# Mutating a minibinder against a Bacteroidales HD domain-containing protein

The target is an HD domain-containing protein from Bacteroidales.

Target sequence: MDYQAIINKYYPEDNELRHILLVHSRAVADKALAIADRHPELSLDRQFIEEAAMLHDIGIVRCNAPGIQCFGTEPYICHGRIGAEMLRAEGFPQHARVCERHTGAGITRSQIIAQKLPLPEQDFLPETMEEKIICYADKFFSKSHLDEEKTIEQAIASLSKFGEEGVARFREWVKIF

Starting minibinder sequence: QREEEEEEIEEEMRRILAEYEDMDDDEIEFYLEIILLRMGSIEAKLDFYYKARRYNPRLAAAILDIIENMYRRQ

Predicted complex (target, then binder):
Amino acid sequence: MDYQAIINKYYPEDNELRHILLVHSRAVADKALAIADRHPELSLDRQFIEEAAMLHDIGIVRCNAPGIQCFGTEPYICHGRIGAEMLRAEGFPQHARVCERHTGAGITRSQIIAQKLPLPEQDFLPETMEEKIICYADKFFSKSHLDEEKTIEQAIASLSKFGEEGVARFREWVKIF
Amino acid sequence: QREEEEEEIEEEMRRILAEYEDMDDDEIEFYLEIILLRMGSIEAKLDFYYKARRYNPRLAAAILDIIENMYRRQ
Repeated sequence: MDYQAIINKYYPEDNELRHILLVHSRAVADKALAIADRHPELSLDRQFIEEAAMLHDIGIVRCNAPGIQCFGTEPYICHGRIGAEMLRAEGFPQHARVCERHTGAGITRSQIIAQKLPLPEQDFLPETMEEKIICYADKFFSKSHLDEEKTIEQAIASLSKFGEEGVARFREWVKIF
Repeated sequence: QREEEEEEIEEEMRRILAEYEDMDDDEIEFYLEIILLRMGSIEAKLDFYYKARRYNPRLAAAILDIIENMYRRQ
């Protein structure tokens, strides 16, 4: 699939938001591909990993997060759901799963109910190894500090602000990747 | 139960106000949305805004922007 054509469709202007998206997504993709290369025994789909990592934040164009140049109206916490809706409409349901399951280290049904999140009341957890690798790689790169890669400890510190269940999943991924 | 939720929200408010300068912009946006969604009334949200304004105008501006966006769709 031509992920650049999809990005160009939703990000047609050469602006700071497009720059943030491309730099962040490339960093996530490159880290995920490096993990895949270190684990040939897992027989991972490198083409899918690159495509899904490059598209995982496609929904931010519709969100309100002025600090990272997002001037839409949707809550930022919804960017994974919105990206999933966009990619399903483009005919890519497996890439959509990566979008909706990449926030935090996944989000549970219980968390959505307890925190009244504007998301469907279901689990959104990475399930395939490709989904987990992309979610894992994402935790090392912020959209605010595009030239920096976090340490594992820094990624855990950031993730802990969202809750301990996500930290536990991330620690399991550290052991594998 | 409702009193426990208010205490948890107040605790998060104190944490965010104490730590916001160490957070990335997308990280702070994410957690402000969660905190504000759990507040049941616009009065509670505006109280949070006014508390933040005493300590950091940039954080307060982010809070107000989220509040305005939440109520624009009414």

The structures and changes in binding described here are computed predictions, not measurements.

## The contact face of helix 2

Round 1 makes two binder mutations, p.Tyr31Leu and p.Asp65Asn. Tyr31, in helix 2, lies against target Lys161 and Phe162 and hydrogen-bonds to the backbone of Ser158 and Phe162; Asp65, in helix 4, hydrogen-bonds to target Asn64 and touches Pro66. Predicted affinity improves, and both mutations are carried forward. Leu31 keeps the packing without the hydrogen bonds, while Asn65 keeps the aspartate's contacts. A compact hydrophobic side chain may suffice at position 31, although neither mutation can be credited separately.

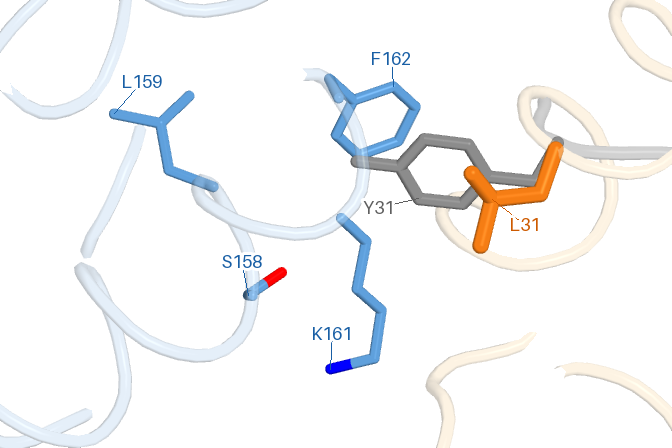
The p.Tyr31Leu site, with the old side chain in gray, the new in orange, and target Ser158, Lys161 and Phe162 in blue. Only one of the repeated predictions is pictured each time, with dashes for its possible hydrogen bonds; some don't hold up in repeat predictions, and the text doesn't count them.

Round 2 combines p.Asp26Asn and p.Glu33Arg in helix 2. Asp26 meets target Tyr76, Ser142 and Lys143, hydrogen-bonding to the lysine's backbone. Glu33 rests on target Pro75 and Tyr76 and hydrogen-bonds to the backbone of Tyr76 and Ile77. This binder is predicted to bind far more weakly than the best design so far. No reliable binding geometry emerges. Arginine cannot accept hydrogen bonds from backbone amides as glutamate can, a plausible cause, though the lost charge at position 26 may contribute.

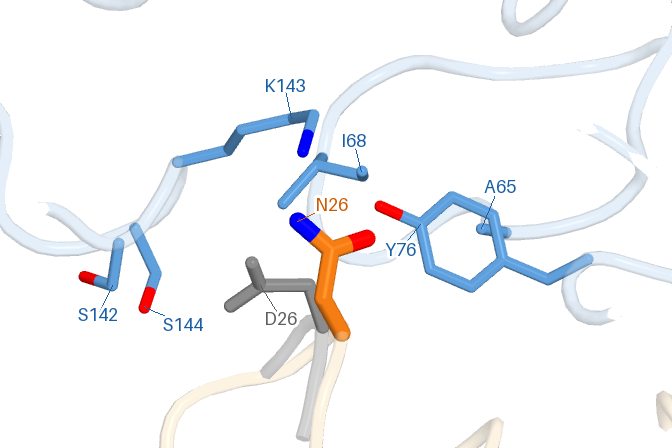
The p.Asp26Asn variant laid onto the earlier design's pose, beside target Tyr76, Ser142 and Lys143.

In round 3, p.Glu33Asp shortens the same glutamate, and p.Leu37Lys replaces a helix 2 leucine touching target Pro118. The pair is likely a large setback. Asp33 only grazes target Pro75 and Pro118, losing the backbone hydrogen bonds, and Lys37 makes scant contact with target Lys116 and Pro118. Negative charge at position 33 may be insufficient without glutamate's reach.

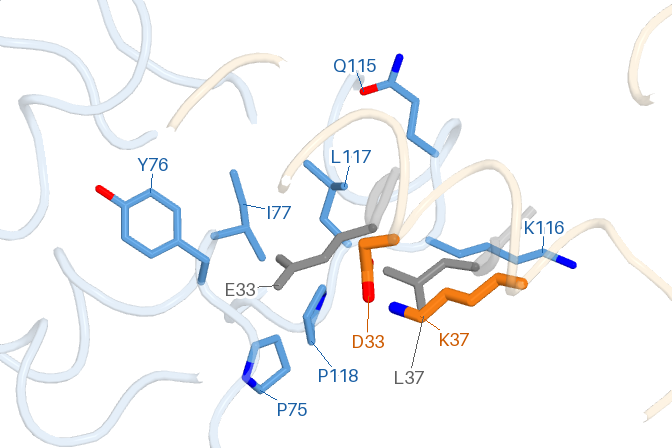
The p.Glu33Asp and p.Leu37Lys sites, with target Pro75, Tyr76, Ile77, Lys116 and Pro118.

Round 4 pairs p.Arg15Tyr with p.Glu33Gly. Arg15, in helix 1, touches target Lys161 and hydrogen-bonds to its backbone, while Glu33 holds the backbone of target Tyr76 and Ile77. Computed affinity goes down. Tyr15 still touches the lysine without the hydrogen bond, Gly33 has no persistent contact, and binder Ile34 leaves target Phe162. Glycine removes the carboxylate and tends to destabilize helices, either of which could matter.

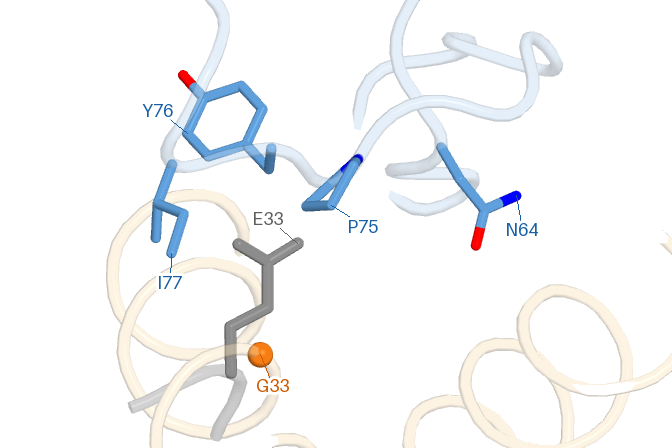
The p.Glu33Gly site, with target Asn64, Pro75, Tyr76 and Ile77.

Round 5 tests p.Ile34Gln alone, at a helix 2 position nestled against target Gln115 and Phe162. If this mutation is introduced, binding is expected to weaken greatly. The binder can no longer be placed with confidence, so its new contacts are unknown. A polar amide probably substitutes poorly for hydrocarbon beside the target's phenylalanine ring.

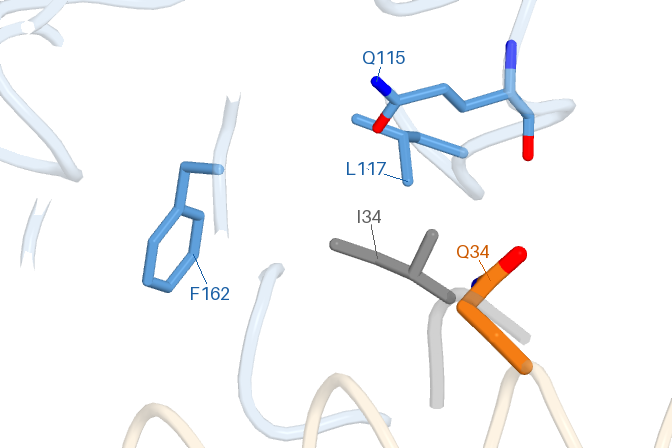
The p.Ile34Gln site, with target Gln115, Leu117 and Phe162.

Round 6 makes p.Glu27Asp and p.Leu31Phe. Both original helix 2 residues lie against target Lys161 and Phe162, and Glu27 also forms a salt bridge with that lysine and a hydrogen bond with target Ser158. Introducing the pair lowers predicted affinity. Asp27 exchanges those contacts for a salt bridge with target Lys150, whereas Phe31 keeps the leucine's partners. The shorter acid may fail to reach the target helix, although the bulkier ring could also shift the fit.

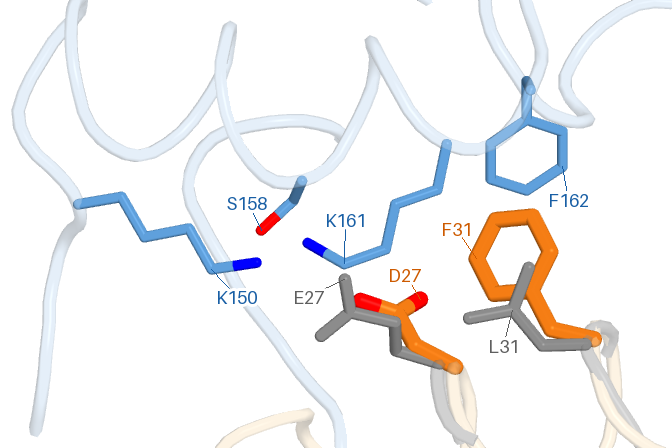
The p.Glu27Asp and p.Leu31Phe sites, with target Lys150, Ser158, Lys161 and Phe162.

## The start of helix 2 and the preceding loop

Round 7 introduces p.Glu29Gln where helix 2 rests on target Ala65 and Tyr76. Modelled affinity improves, and the mutation is retained. Gln29 preserves both contacts and adds a hydrogen bond to the backbone of target Asn64. The amide is about the size of the carboxylate but can donate a hydrogen bond, which probably accounts for the gain.

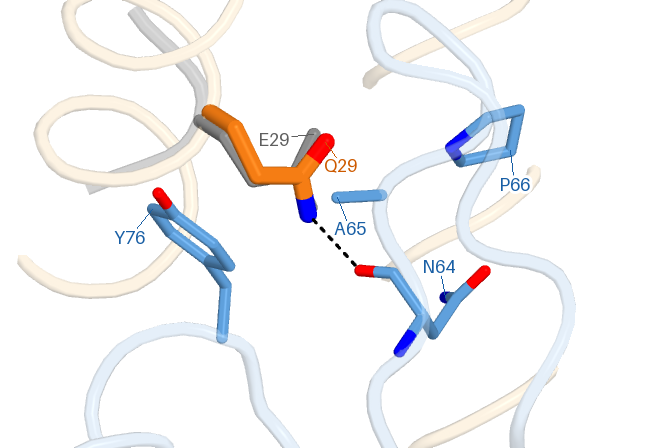
The p.Glu29Gln site, with target Asn64, Ala65 and Tyr76.

In round 8, p.Asp25Ala trims a helix 2 residue that touches target Gly67 and Ser144 and hydrogen-bonds to the serine through its own backbone. This binder is predicted to bind about as strongly as the best design so far, and is not adopted. Ala25 keeps the glycine contact and the backbone hydrogen bond, suggesting that the carboxylate contributes little.

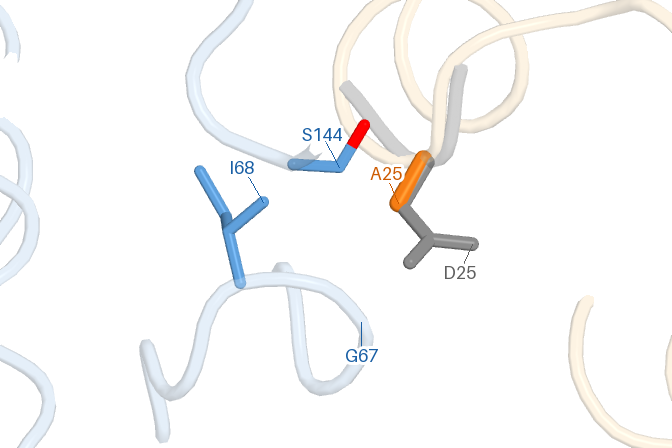
The p.Asp25Ala site, with target Gly67, Ile68 and Ser144.

Round 9 combines p.Phe30Leu and p.Tyr55Lys. Phe30, in helix 2, sits among target Ile77, Thr103 and Phe162; Tyr55, in helix 3, has no lasting target contact. The pair is likely an improvement, and both mutations are carried forward. Leu30 keeps target Ile77 and Phe162 and trades Thr103 for Tyr76, while Lys55 remains off the interface. Leucine may seat the helix more comfortably, but an indirect effect of Lys55 cannot be excluded.

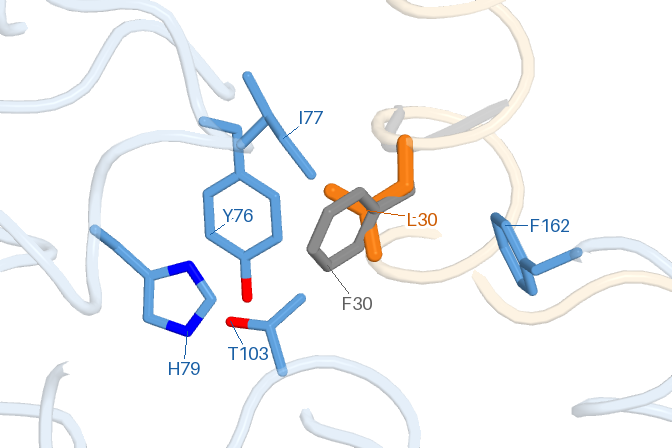
The p.Phe30Leu site, with target Tyr76, Ile77, Thr103 and Phe162.

Round 10 makes p.Asp24Glu and p.Arg73Tyr. Asp24, in the loop before helix 2, touches target Ser142, hydrogen-bonds to His145 and forms a salt bridge with Lys150; Arg73, in helix 4, has no stable partner. Computed affinity is essentially flat, and neither mutation is kept. Glu24 retains the salt bridge and moves its hydrogen bond to target Ser142, and Tyr73 reaches target Thr73. Packing lost by binder Asp25 and Asp26 may offset any gain.

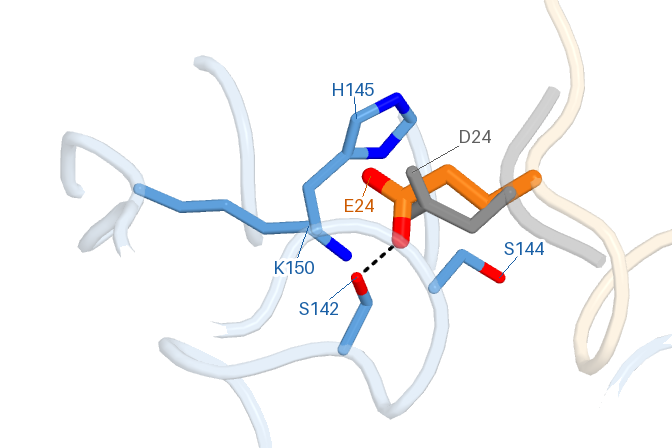
The p.Asp24Glu site, with target Ser142, His145 and Lys150.

## Helix 2 opposite target Pro75 to Ile77

Round 11 pairs p.Glu33Arg with p.Arg38Gln. Glu33 hydrogen-bonds to the backbone of target Tyr76 and Ile77, and Arg38, further along helix 2, leans on target Gln115. With these mutations, binding is expected to weaken sharply. The modelled placement is too uncertain to assign contacts. Arg33 is shared with round 2, which points to the charge reversal without isolating it.

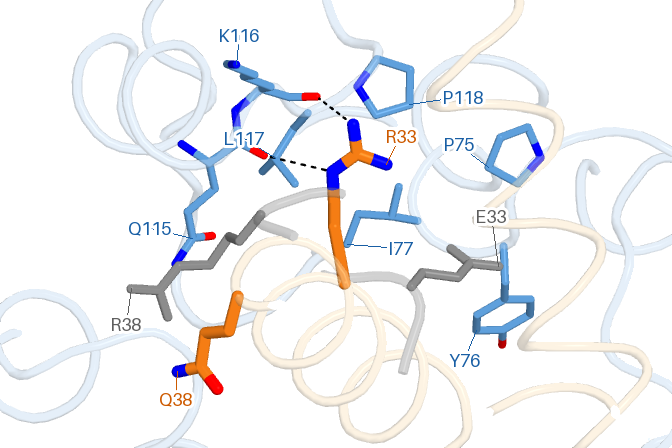
The p.Glu33Arg and p.Arg38Gln sites, with target Pro75, Tyr76, Ile77 and Gln115.

In round 12, p.Leu31Ile alters the residue against target Lys161 and Phe162, and p.Glu33Ala removes the carboxylate facing target Tyr76 and Ile77. Introducing both greatly lowers predicted affinity. Ile31 keeps the same neighbours, but Ala33 only brushes the glutamate's former hydrogen-bonding partners, and binder Gln29 loses its bond to target Asn64. Target Tyr76 and Ile77 begin a helix, where exposed backbone amides typically favor an acidic partner, so losing the glutamate is the likelier cause.

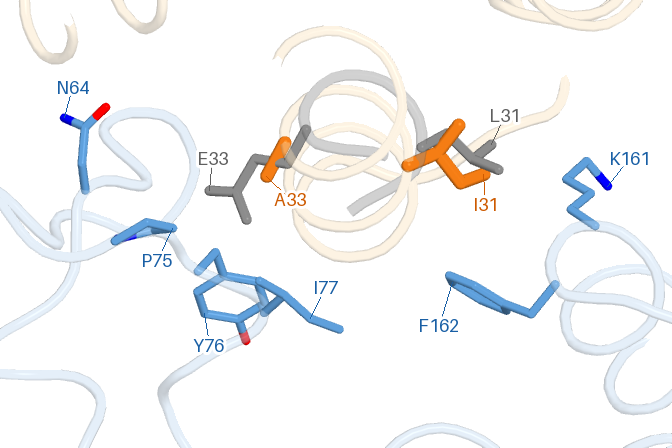
The p.Glu33Ala and p.Leu31Ile sites, with target Tyr76, Ile77, Lys161 and Phe162.

Round 13 makes p.Glu33Ser and p.Ile34Val, shrinking both the glutamate at that target helix and the isoleucine against target Gln115 and Phe162. Modelled affinity worsens. Ser33 touches target Tyr76 and hydrogen-bonds to the backbone of Ile77, Val34 shifts to target Ile77 and Leu117, and binder Glu27 loses its salt bridge. The hydroxyl may replace the carboxylate only in part, while valine may be too short to reach the phenylalanine.

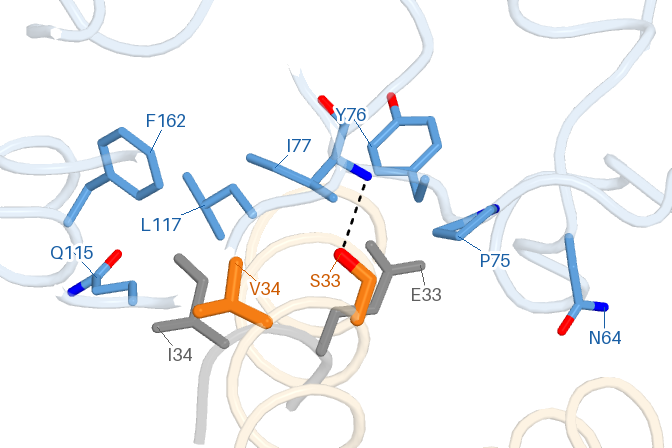
The p.Glu33Ser and p.Ile34Val sites, with target Tyr76, Ile77, Leu117 and Phe162.

## Helix 4 and binder positions 24 to 27

Round 14 combines p.Asp24Gly and p.Asn69His. Asp24 engages target Ser142, His145 and Lys150, while Asn69, in helix 4, hydrogen-bonds to the backbone of target Thr73. This binder is predicted to bind about as strongly as the best design so far, which stays in place. Gly24 loses the salt bridge and only skims target Ser144 and His145; His69 touches target Thr73 and hydrogen-bonds to Asn64. Either the effects cancel or both are small.

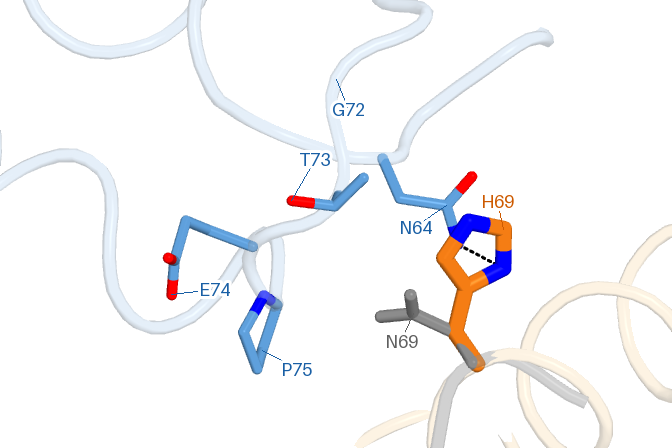
The p.Asn69His site, with target Asn64 and Thr73.

Round 15 applies p.Asp24Lys and p.Asn69Phe, replacing the same partners of target Lys150 and Thr73. The pair likely makes little difference and is not retained. Lys24 stays against target Ser142 and His145 and forms a salt bridge with Glu148 instead, while Phe69 lies on target Asn64 and Thr73. The target offers both charges near binder position 24, which may explain why reversal is tolerated.

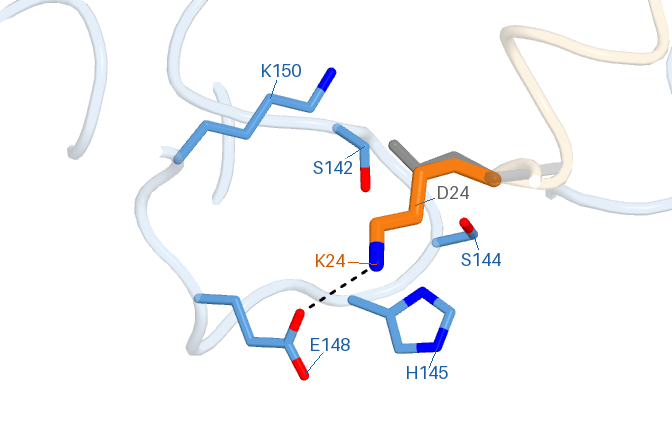
The p.Asp24Lys site, with target Ser142, His145, Glu148 and Lys150.

In round 16, p.Asp26Glu lengthens a helix 2 residue that touches target Ile68, Tyr76, Ser142 and Lys143 and hydrogen-bonds to the lysine's backbone. Computed affinity stays about level, so Asp26 remains. Glu26 adds a salt bridge with target Lys143 and hydrogen bonds to Tyr76 and Ser144, but binder Asp24 loses its bonds to target His145 and Lys150. The longer acid appears to redistribute polar contacts without net benefit.

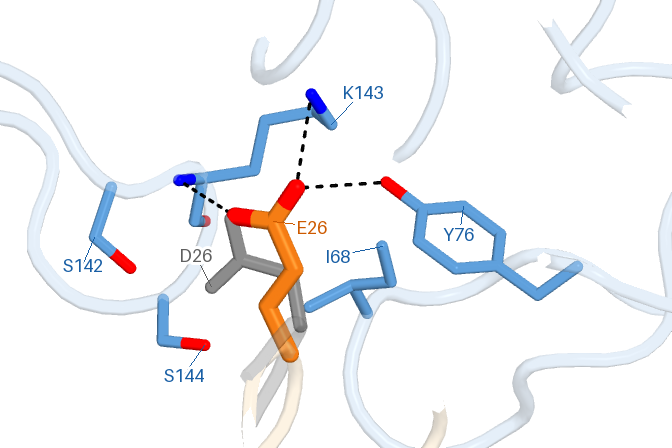
The p.Asp26Glu site, with target Tyr76, Lys143 and Ser144.

Round 17 pairs p.Asp24Trp with p.Glu27Arg. Asp24 forms a salt bridge with target Lys150, and Glu27 forms one with target Lys161 while also contacting Ser158 and Phe162. If both mutations are introduced, binding is expected to weaken greatly. Trp24 moves to target Gly67, and binder Asp25 loses its backbone hydrogen bond. Arg27 pairs with target Asp138 but sits close to Lys139 and Lys143. Since position 24 tolerates other substitutions, repulsion at position 27 is a plausible cause, though tryptophan's bulk may contribute.

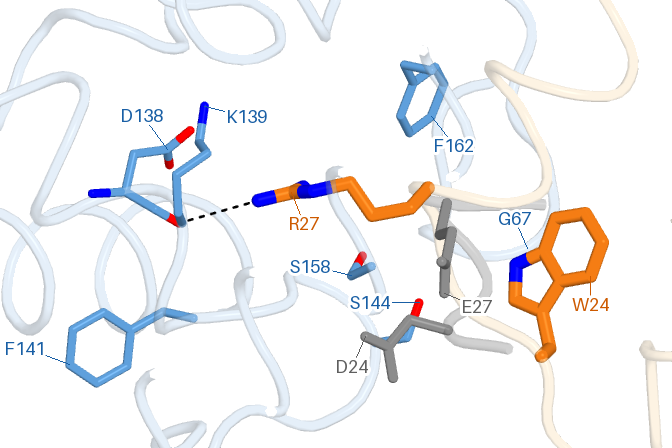
The p.Glu27Arg and p.Asp24Trp sites, with target Gly67, Asp138, Lys139 and Phe162.

## What the target wants from a binder

The best design overall comes from round 9 and carries p.Glu29Gln, p.Phe30Leu, p.Tyr31Leu, p.Tyr55Lys and p.Asp65Asn. It is predicted to bind far better than the starting design, and its interface is modelled with confidence.

Final sequence: QREEEEEEIEEEMRRILAEYEDMDDDEIQLLLEIILLRMGSIEAKLDFYYKARRKNPRLAAAILNIIENMYRRQ

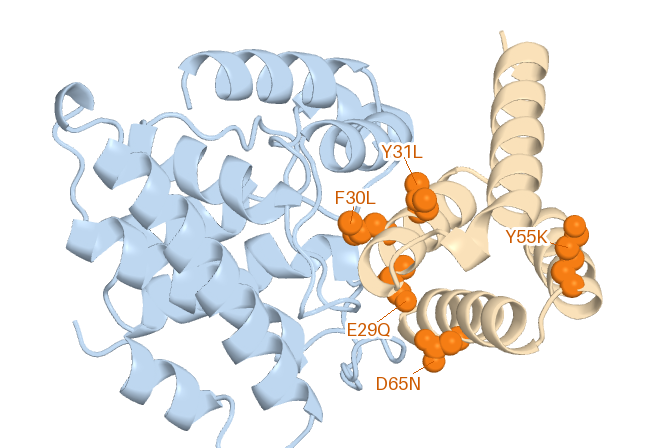
The whole final complex, with the target in pale blue, the binder in pale orange and side chains that differ from the start as orange spheres.

The predictions favor an interface carried by binder helix 2. They prefer glutamate at position 33, long enough to reach the backbone of target Tyr76 and Ile77, and at position 27, beside target Ser158 and Lys161. Every variant that shortens, neutralizes or reverses either acid fares worse, although each also carries a second mutation.

Between these polar contacts, the predictions favor aliphatic side chains around target Phe162: binder Leu30, Leu31 and Ile34. The leucines enter alongside other mutations, so their advantage over aromatic rings is inferred. Single mutations give firmer support for avoiding glutamine at position 34 and choosing it at position 29, where it can donate a hydrogen bond to the target backbone.

Binder position 26 accommodates either acid, whereas asparagine appears only in a much poorer double mutant. Positions 24, 25, 69 and 73 seem more permissive, though tryptophan at 24 remains suspect. New contacts at these positions bring no clear predicted gain, so the priority is to preserve the two glutamates and the hydrophobic face of helix 2.